# Reading an antibody interface, one mutant at a time

The target is a DUF2846 domain-containing protein from Gammaproteobacteria.

Target sequence: MRKILPIIMLAVLSGCASIPKDAPPYRPAPIANDNSGTLYIYRVGAYPILRTPSILVDSNKIIDPPEKAYTWIYLSPGNHNVTVDWAWDAGWPDLSFEIPIEAGKEHFLKITGSFENLGLKYRAGSEALYMEKSIAEKELKECCRYI

Starting antibody Fv, with heavy chain H: and light chain L: each numbered sequentially from 1: VH: EVQLQESGPSLVKPSQTLSLTCSVTGDSISKGLWSWIRKFPGNKLEYMGYIYYNDFTYYHPSLKSRISITRDTSKNQYYLQLNSVTTEDTATYYCARGGLDYWGQGTSVTVSS VL: DIVLTQSPATLSVTPGDSVSLSCRASQSIFQFLHWYQQKSHESPRLLIKYATQLVSGIPSRFSGSGSGTDFTLSINSVETEDFGMYFCQQDADEYVTFGGGTKLEIK

Co-folded model of the target and the binder:
């Protein structure tokens, strides 16, 4: 059902003896040339910062984001399953949920920390929040670099 | 087995640039986080920063104006550059994988005239 | 920056004693506290991750407890190979920090 190609410019740019640069600041994704929706994924405040979760969409790994990193992909319209997987580091329980993707629309997913007060002790976890565009873009401009 | 090994000069003059290399075997630096840490005289550890694939970097804010971490995936090496050093940068420098589960042996660097 | 305060600075014991090392954080770091051992002339070695999780290959005489601001590393029946420095480290904040260390030495 997937009708788009993810635009992920990963190891090729960084793995060659090219001139590496700091990851670029937030810039909106190019508008898709087809009926795809755009999913942005960004991480702010998801502890622990020295570990990276794996973000999977429809069981395909998209990114292992470090703190204050973002990326984007194009997805076909409809429901897509998202998994936030910390299993290799065993820091958190995995998250799994569905996200509806609308044709020609932008969608923003924030990976962040959550907190649970159990009365006698604190417990931290991770959560994924579907973010309203104006709020997400403000955060992305302040926090985040493209990965 | 993952192994990390630091190399570089043991003596650097004030105001110069400290340049260190971490050589990694048993794992690829093209994935995951790769860190630099230093230990000052008196056993104080300071986390300096990391490089991630796609050359995404993180630096401790006290060092941000002076530090650069880079890599060469074809050699499976990553590098620390610290500009404008002073005697206060005298320390043992370590490279380490991601969650700091594997460390190099450390290299002692003295900043002195 | 989150300050991690380790106490005592030095702990002198006889092999066979059981000991506890303290790490206190200046604000809550939840469970994101890790313990390292550094013996003389060696690099640091990860012992405990996430306050309580023993790393594979580390002897079961080591254990960790605590959450929030107060954390403890326990060694049940210290062996001669256990003498050295112990550091706590947190990554619950944008800026990773280490404790000042506890030296475990022979009495």
């Amino acid at each position: 059902m997937r009708k788009i190609l993810p635009i992920i410019m990963l190891a090729v740019l960084s793995g060659c003896a090219s001139i590496p640069k700091d990851a670029p600041p937030y810039r909106p994704a190019p508008i898709a040339n087809d009926n795809s929706g755009t999913l942005y994924i960004y991480r702010v405040g998801a502890y622990p910062i020295l570990r990276t979760p794996s973000i999977l969409v429809d069981s395909n790994k998209i990114i292992d984001p470090p703190e204050k990193a973002y990326t984007w992909i194009y997805l076909s319209p409809g429901n897509h399953n998202v998994t936030v997987d910390w299993a290799w580091d065993a820091g958190w329980p995995d998250l799994s949920f569905e996200i509806p993707i609308e044709a020609g629309k932008e969608h923003f997913l924030k990976i962040t920390g959550s907190f649970e007060n159990l009365g006698l002790k604190y417990r931290a976890g991770s959560e994924a929040l579907y973010m309203e565009k104006s709020i997400a873009e403000k955060e992305l401009k302040e926090c985040c670099r493209y990965i | 087995e993952v192994q990390l090994q630091e190399s570089g000069p043991s003596l650097v003059k004030p105001s110069q640039t400290l340049s260190l290399t971490c050589s990694v075997t048993g794992d690829s630096i093209s994935k995951g986080l790769w860190s630099w840490i230093r230990k000052f005289p008196g056993n104080k550890l300071e986390y300096m920063g990391y490089i991630y694939y796609n050359d995404f970097t993180y630096y401790h804010p006290s060092l941000k104006s002076r530090i650069s971490i880079t890599r060469d995936t074809s050699k499976n090496q990553y590098y620390l550059q610290l500009n404008s050093v002073t005697t206060e940068d005298t320390a043992t420098y370590y490279c380490a994988r991601g969650g700091l589960d594997y460390w190099g042996q450390g290299t002692s660097v003295t900043v002195s005239s | 920056d989150i300050v991690l305060t380790q106490s005592p600075a030095t702990l002198s014991v006889t092999p066979g004693d059981s000991v506890s090392l303290s790490c206190r954080a200046s604000q809550s770091i939840f469970q994101f506290l890790h313990w390292y051992q550094q013996k003389s002339h060696e690099s640091p070695r990860l012992l405990i991750k996430y306050a309580t999780q023993l790393v594979s290959g580390i002897p079961s005489r080591f254990s960790g407890s605590g959450s929030g601001t107060d954390f403890t590393l326990s060694i049940n029946s210290v062996e001669t190979e256990d003498f050295g420095m112990y550091f706590c480290q947190q990554d619950a904040d944008e800026y990773v920090t280490f404790g000042g260390g506890t030296k475990l030495e022979i009495k």

Every structure and outcome here is computed, not measured: no binder was made or tested, and all effects on binding are predictions.

## 1. H:Tyr52Glu and L:Asp91His

What happens if the first mutant puts an acid in CDR-H2 and a histidine in CDR-L3? With H:Tyr52Glu and L:Asp91His together, it is far inferior by the score, and the starting design remains the incumbent. H:Tyr52 touches target Thr52, Asp64, Pro66 and Ile147, and hydrogen-bonds to the backbone of Asp64. L:Asp91 lies against target Pro48 and Leu50 and shares a backbone-to-backbone hydrogen bond with Ile49. The mutant's modelled placement is too uncertain to read new contacts. A likely problem is that glutamate brings negative charge towards target Asp64.

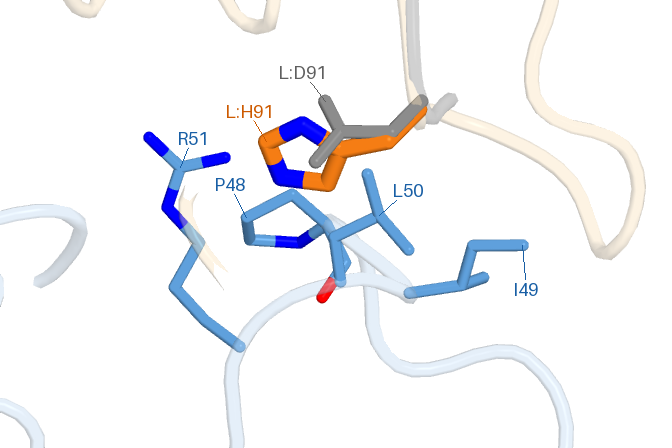
L:Asp91His laid onto the earlier design's pose, old side chain gray and new one orange, with target Pro48, Ile49, Leu50 and Arg51 in blue. In every panel, a dashed line is a polar contact in that particular model; the description keeps to bonds found in a majority of the models.

## 2. H:Gly98Asp and L:Phe32Tyr

Can an acid in CDR-H3 and one added hydroxyl in CDR-L1 matter? The mutant with H:Gly98Asp and L:Phe32Tyr is favored by the calculation and becomes the incumbent. H:Gly98 only grazes target Leu50; H:Asp98 grazes Arg51 as well. L:Tyr32 keeps the phenylalanine's contacts with target Tyr47, Pro48, Trp92 and Ala124. Elsewhere, H:Tyr52 gains a hydrogen bond to target Thr52, and H:Tyr53 gains one to the backbone of Asp64. The acid's charge probably suits nearby Arg51, though the two edits are not separated.

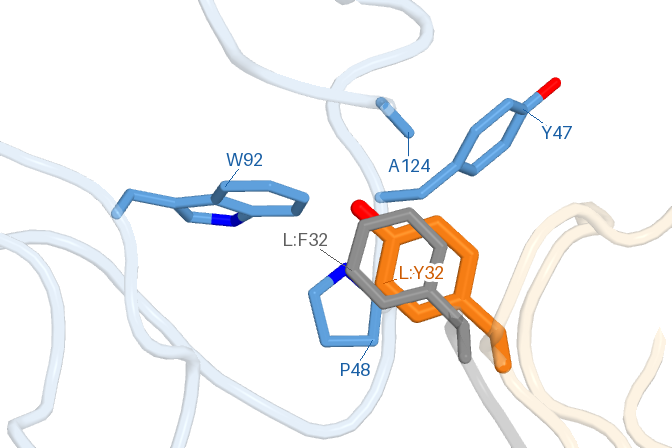
L:Phe32Tyr with target Tyr47, Pro48, Trp92 and Ala124.

## 3. H:Asp55Gln and L:Glu94Trp

What if two acids give way to uncharged residues, one in CDR-H2 and one in CDR-L3? The mutant with H:Asp55Gln and L:Glu94Trp is expected to be a far weaker binder, so the incumbent stays. In the incumbent, H:Asp55 forms a salt bridge with target Lys21, and L:Glu94 forms one with Lys68. Neither replacement carries a charge to pair with a lysine, which plausibly explains the loss. The new pose is not dependable enough to show what the replacements do instead.

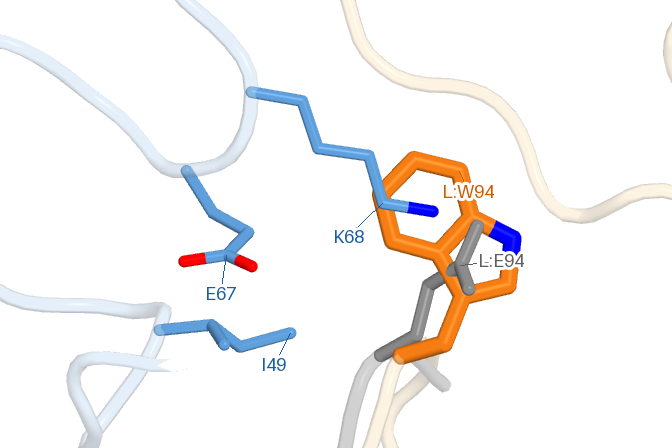
L:Glu94Trp with target Ile49, Glu67 and Lys68.

## 4. H:Phe56Tyr and L:Glu94Trp

Does the same tryptophan fare differently beside a tyrosine in CDR-H2? The mutant with H:Phe56Tyr and L:Glu94Trp is strongly disfavored by the calculation, and the incumbent is kept. H:Phe56 nestles among target Ala23, Pro66, Lys68, Ala69, Arg145 and Ile147. H:Tyr56 keeps only Pro66, Arg145 and Ile147 from that set, while hydrogen-bonding to the backbone of Glu67 and Lys68. L:Trp94 rests against Glu67 and Lys68, but contact is not a salt bridge. The missing charge is a reasonable suspect; the tyrosine's share is unknown.

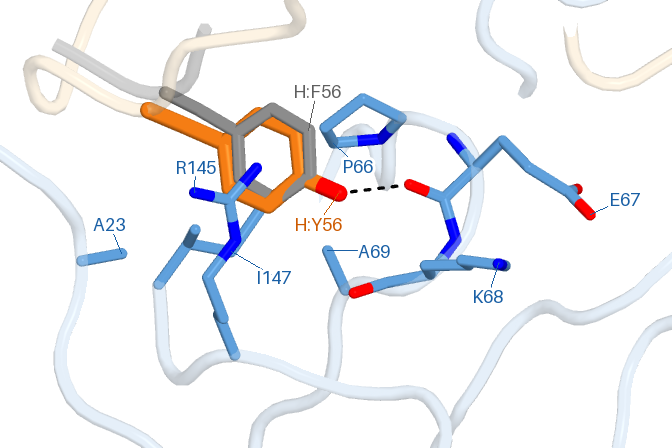
H:Phe56Tyr with target Ala23, Pro66, Glu67, Lys68, Ala69, Arg145 and Ile147.

## 5. H:Gly99Glu and L:Tyr32Asp

Now two acids arrive, in CDR-H3 and CDR-L1: does the interface welcome them? Carrying H:Gly99Glu and L:Tyr32Asp, the mutant is predicted to be beneficial and becomes the incumbent. H:Gly99 merely brushes target Leu50 and Arg51, whereas H:Glu99 forms a salt bridge with Arg51, despite sitting near the like-charged Asp89. L:Asp32 gives up tyrosine's contacts with Tyr47, Pro48, Trp92 and Ala124 for a salt bridge with Arg123. L:Tyr50 also gains a hydrogen bond to Arg51. Pairing acids with arginines likely helps, but the gain cannot be divided between them.

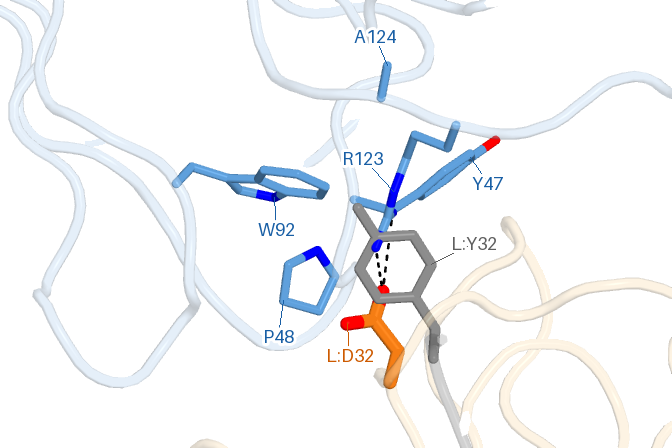
L:Tyr32Asp with target Tyr47, Pro48, Trp92, Arg123 and Ala124.

## 6. H:Tyr53His and L:Glu94Val

How does the interface take a histidine in CDR-H2 alongside a small greasy residue in CDR-L3? The mutant with H:Tyr53His and L:Glu94Val is far inferior by the score, leaving the incumbent in place. H:Tyr53 hydrogen-bonds to the backbone of target Asp64 and touches Ile147; L:Glu94 holds its salt bridge with Lys68. No trustworthy pose shows the replacements at work. Valine cannot supply the lost charge, a likely part of the trouble, while the histidine's effect stays unresolved.

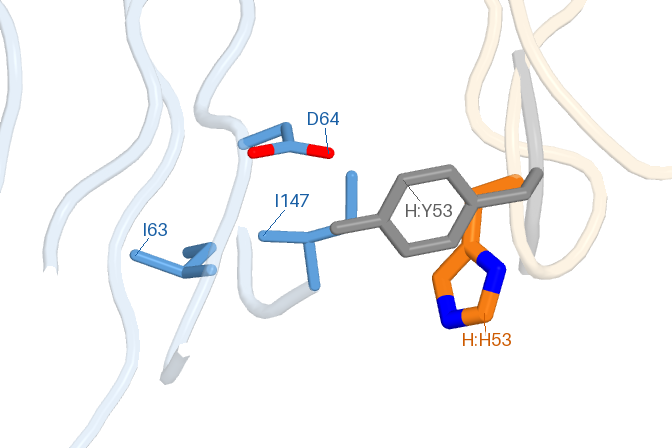
H:Tyr53His laid onto the earlier design's pose, with target Ile63, Asp64 and Ile147.

## 7. H:Leu33Phe and L:Phe30Val

Is a larger side chain in CDR-H1 a fair trade for a smaller one in CDR-L1? For H:Leu33Phe with L:Phe30Val, the prediction is strongly deleterious, and the incumbent survives. H:Leu33 meets only target Leu50; H:Phe33 reaches Leu50, Arg51, Thr52 and Pro66. L:Phe30 touches Trp92 and Tyr122, but L:Val30 touches Ala124 instead. H:Tyr52 also loses its hydrogen bond to Thr52. Valine's small, non-aromatic side chain may fill the light-chain site poorly, yet the wider contacts of H:Phe33 leave the size of the loss unexplained.

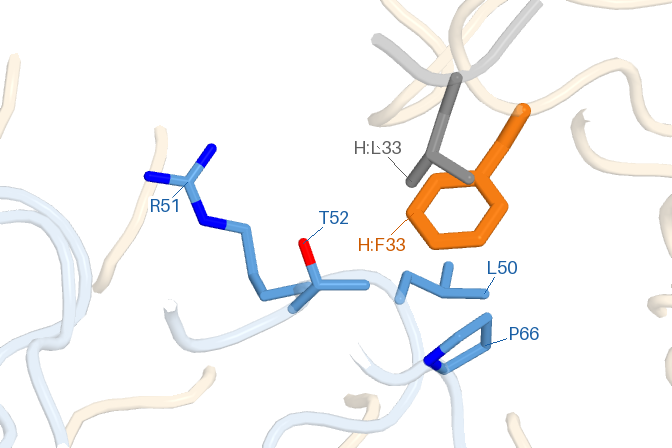
H:Leu33Phe with target Leu50, Arg51, Thr52 and Pro66.

## 8. H:Leu33Tyr, H:Tyr50Glu, H:Leu100Ile and L:Tyr50Phe

What becomes of a mutant edited in all three heavy-chain loops and CDR-L2? Combining H:Leu33Tyr, H:Tyr50Glu, H:Leu100Ile and L:Tyr50Phe is expected to give a much weaker binder; the incumbent does not change. The three heavy-chain residues all gather around target Leu50. L:Tyr50 lies against Pro48, Asp89 and Ala90 and hydrogen-bonds to Arg51. The new arrangement cannot be read reliably. Phenylalanine lacks the hydroxyl needed for that hydrogen bond, one plausible cost among four untested separately.

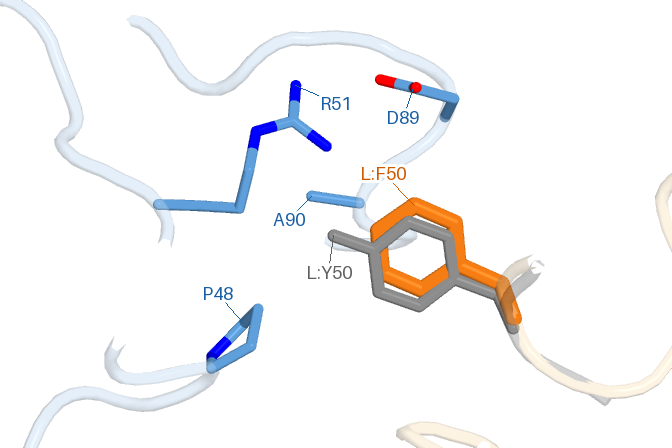
L:Tyr50Phe laid onto the earlier design's pose, with target Pro48, Arg51, Asp89 and Ala90.

## 9. H:Tyr52Trp, L:Phe30Leu, L:Tyr50Phe and L:Asp91Val

Would a bigger aromatic in CDR-H2 sit well with three greasy replacements on the light chain? The calculation strongly disfavors H:Tyr52Trp, L:Phe30Leu, L:Tyr50Phe and L:Asp91Val as a set, so the incumbent holds. H:Tyr52 hydrogen-bonds to target Thr52 and to the backbone of Asp64, besides touching Pro66 and Ile147. L:Phe30 meets Trp92 and Tyr122, L:Tyr50 bonds to Arg51, and L:Asp91 lies by Pro48 and Leu50. With no dependable new pose, the contacts cannot rank the four edits. Losing polar groups is a plausible common cost.

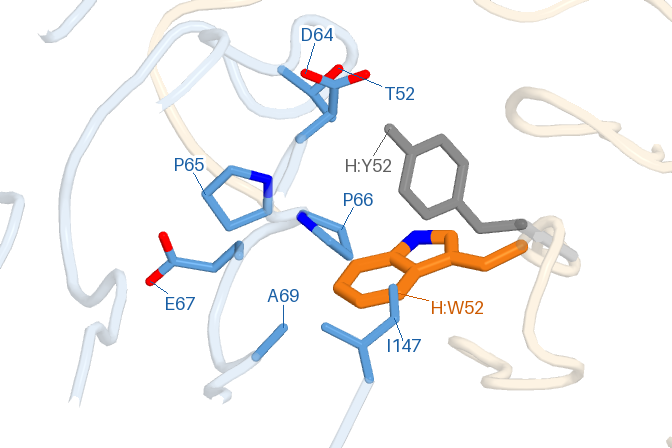
H:Tyr52Trp laid onto the earlier design's pose, with target Thr52, Asp64, Pro65, Pro66, Glu67, Ala69 and Ile147.

## 10. L:Asp91Trp and L:Asp93Asn

What if only CDR-L3 changes, at two acids close together? The mutant with L:Asp91Trp and L:Asp93Asn is predicted to be severely deleterious, and the incumbent remains. L:Asp91 touches target Pro48 and Leu50 and pairs backbone to backbone with Ile49; L:Asp93 has only marginal contact with Tyr47 and Ile49. The mutant's placement is unreliable. Since the recorded hydrogen bond uses L:Asp91's backbone, not its side chain, the contacts do not explain why histidine, valine and tryptophan all appear in losing mutants here.

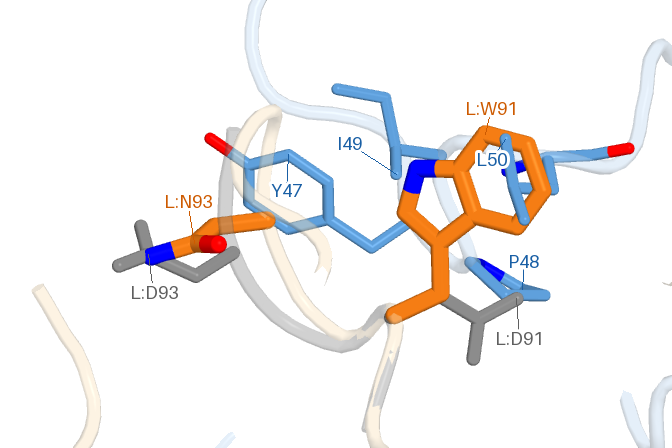
L:Asp91Trp and L:Asp93Asn laid onto the earlier design's pose, with target Tyr47, Pro48, Ile49 and Leu50.

## 11. L:Asp32Tyr and L:Tyr50Gln

Can tyrosine return in CDR-L1 while another tyrosine leaves CDR-L2? With L:Asp32Tyr and L:Tyr50Gln, the mutant is inferior by the score, and the incumbent stays. L:Tyr32 trades the salt bridge with target Arg123 for contacts with Tyr47, Pro48, Trp92 and Ala124, plus hydrogen bonds to Trp92 and the backbone of Tyr47. L:Gln50 hydrogen-bonds to the backbone of Ala90 but loses Pro48, Asp89 and the bond to Arg51. Glutamine's lack of an aromatic ring may be costly at position 50, though this pair alone cannot prove it.

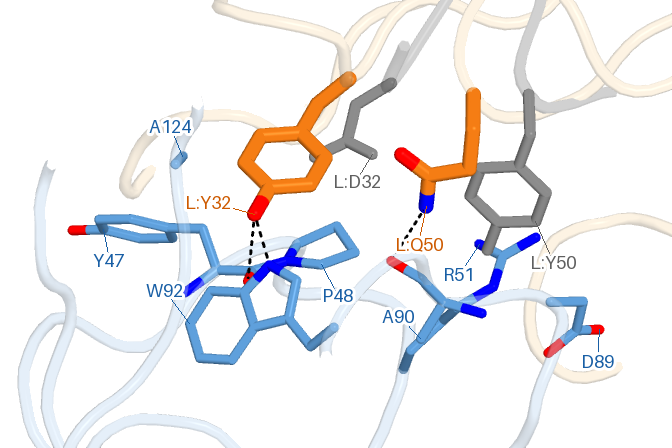
L:Asp32Tyr and L:Tyr50Gln with target Tyr47, Pro48, Arg51, Asp89, Ala90, Trp92 and Ala124.

## 12. H:Tyr52His, H:Tyr53His, H:Asn54Ser and L:Asp32Tyr

What do two neighboring histidines and a serine do in CDR-H2, with tyrosine again in CDR-L1? This mutant, with H:Tyr52His, H:Tyr53His, H:Asn54Ser and L:Asp32Tyr, is expected to be a stronger binder and becomes the incumbent. H:His52 hydrogen-bonds to both the backbone and side chain of target Asp64; H:His53 also bonds to that side chain. H:Ser54 touches Ile147, which both tyrosines give up. L:Tyr32 loses the salt bridge with Arg123 but bonds to the backbone of Tyr47 and Ala124. Histidine's polar, potentially positive ring plausibly suits Asp64, although credit remains shared.

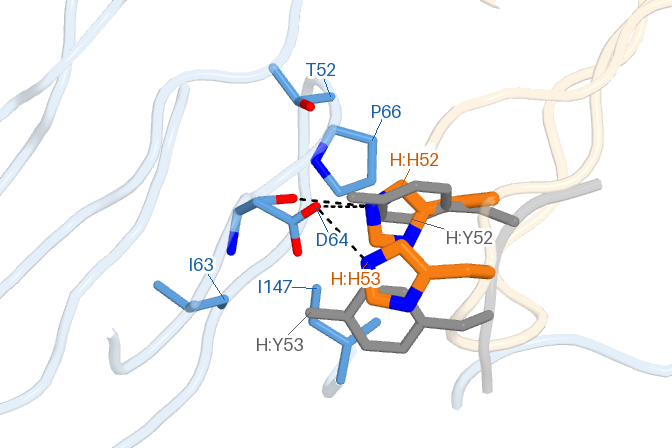
H:Tyr52His and H:Tyr53His with target Thr52, Ile63, Asp64, Pro66 and Ile147.

## 13. H:Phe56Ile and L:Tyr50Trp

Can a branched aliphatic replace phenylalanine in CDR-H2 while CDR-L2 takes a larger aromatic? The mutant with H:Phe56Ile and L:Tyr50Trp is far inferior by the score; the incumbent is retained. H:Ile56 still meets target Pro66, Ala69, Arg145 and Ile147, but not Lys68. L:Trp50 keeps Pro48 while losing Trp88 and the hydrogen bond to Arg51. H:His52 loses its bond to the Asp64 side chain too. An aromatic ring alone seems insufficient at L:50, where tyrosine's hydroxyl may also count.

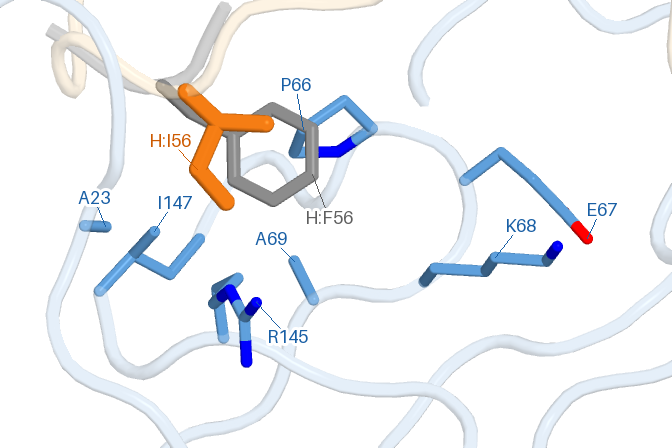
H:Phe56Ile with target Ala23, Pro66, Glu67, Lys68, Ala69, Arg145 and Ile147.

## 14. H:Phe56Leu and H:Thr57Asp

Does leucine fit where phenylalanine sits, if the next residue becomes an acid? The pair H:Phe56Leu and H:Thr57Asp is predicted to be deleterious, so the incumbent stands. H:Leu56 keeps the contacts with target Pro66, Ala69, Arg145 and Ile147 but loses Lys68. H:Asp57 gains a salt bridge with Arg145 and retains its backbone hydrogen bond there, yet loses threonine's bond to Asp22. Negative charge near Asp22 is a plausible drawback that the new salt bridge does not offset.

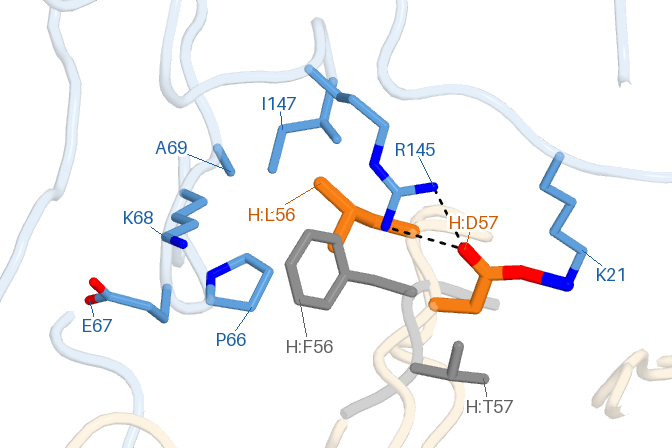
H:Phe56Leu and H:Thr57Asp with target Lys21, Pro66, Glu67, Lys68, Ala69, Arg145 and Ile147.

## 15. H:His52Tyr and L:Ala92Leu

What if tyrosine returns to CDR-H2 while CDR-L3 gains bulk? With H:His52Tyr and L:Ala92Leu, the mutant is strongly disfavored by the calculation, and the incumbent is unchanged. H:Tyr52 still bonds to the backbone of target Asp64, but the side-chain bond disappears, as does the one from H:His53. L:Leu92 makes fuller contact with Tyr47 than alanine does. Losing polar partners for Asp64 probably hurts, though leucine's part is not isolated.

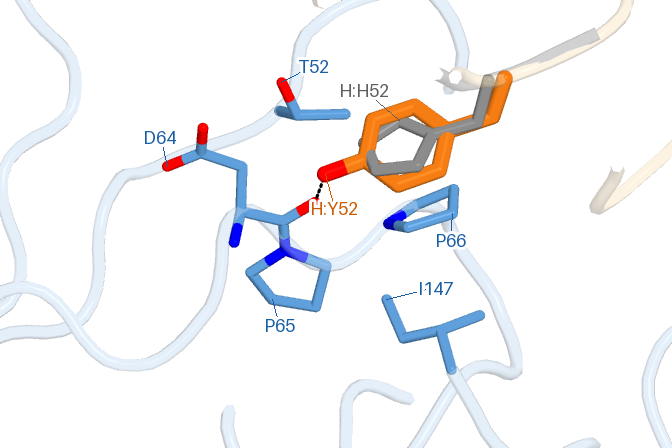
H:His52Tyr with target Thr52, Asp64, Pro65, Pro66 and Ile147.

## The design that remains

The overall best is the mutant from trial 12, predicted to be far superior to the start.

Final design: VH: EVQLQESGPSLVKPSQTLSLTCSVTGDSISKGLWSWIRKFPGNKLEYMGYIHHSDFTYYHPSLKSRISITRDTSKNQYYLQLNSVTTEDTATYYCARDELDYWGQGTSVTVSS VL: DIVLTQSPATLSVTPGDSVSLSCRASQSIFQYLHWYQQKSHESPRLLIKYATQLVSGIPSRFSGSGSGTDFTLSINSVETEDFGMYFCQQDADEYVTFGGGTKLEIK

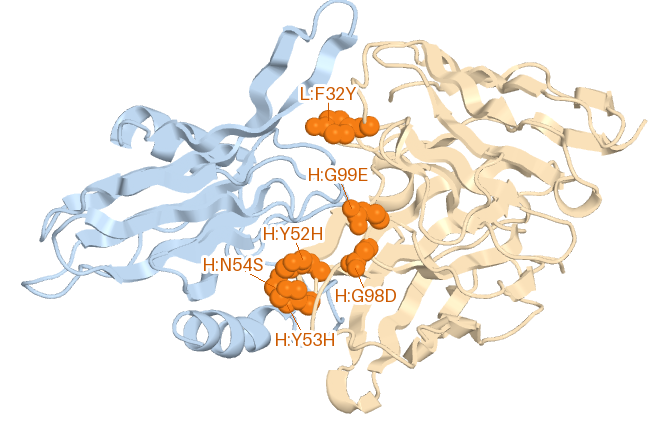
The whole final complex, target pale blue and binder pale orange, with side chains that differ from the start shown as orange spheres.

## What does this target want from a binder?

The predictions favor charge matched to charge. H:Glu99 suits target Arg51, and L:Glu94 suits Lys68; replacing L:Glu94 with tryptophan or valine accompanies a large loss every time. H:Asp55, facing Lys21, also looks worth keeping, on the evidence of one paired trial.

Around target Asp64, polar histidines at H:52 and H:53 are favored in the best combination, but H:Tyr53His also appears in a losing mutant, so context matters. At H:56, phenylalanine is the safest choice: tyrosine, isoleucine and leucine all occur in losing mutants. H:Thr57 reaches Asp22, where an added acid looks unwise.

On the light chain, tyrosine at L:50 combines a ring with a hydrogen bond to Arg51; phenylalanine, glutamine and tryptophan all accompany losses. L:32 tolerates tyrosine or aspartate in winning combinations. L:Phe30 and L:Asp91 are best left alone, though the contacts do not explain the latter. Around target Leu50, keep H:Leu33, H:Tyr50 and H:Leu100 as the cautious choice. Since every trial combines edits, these remain preferences to test, not rules.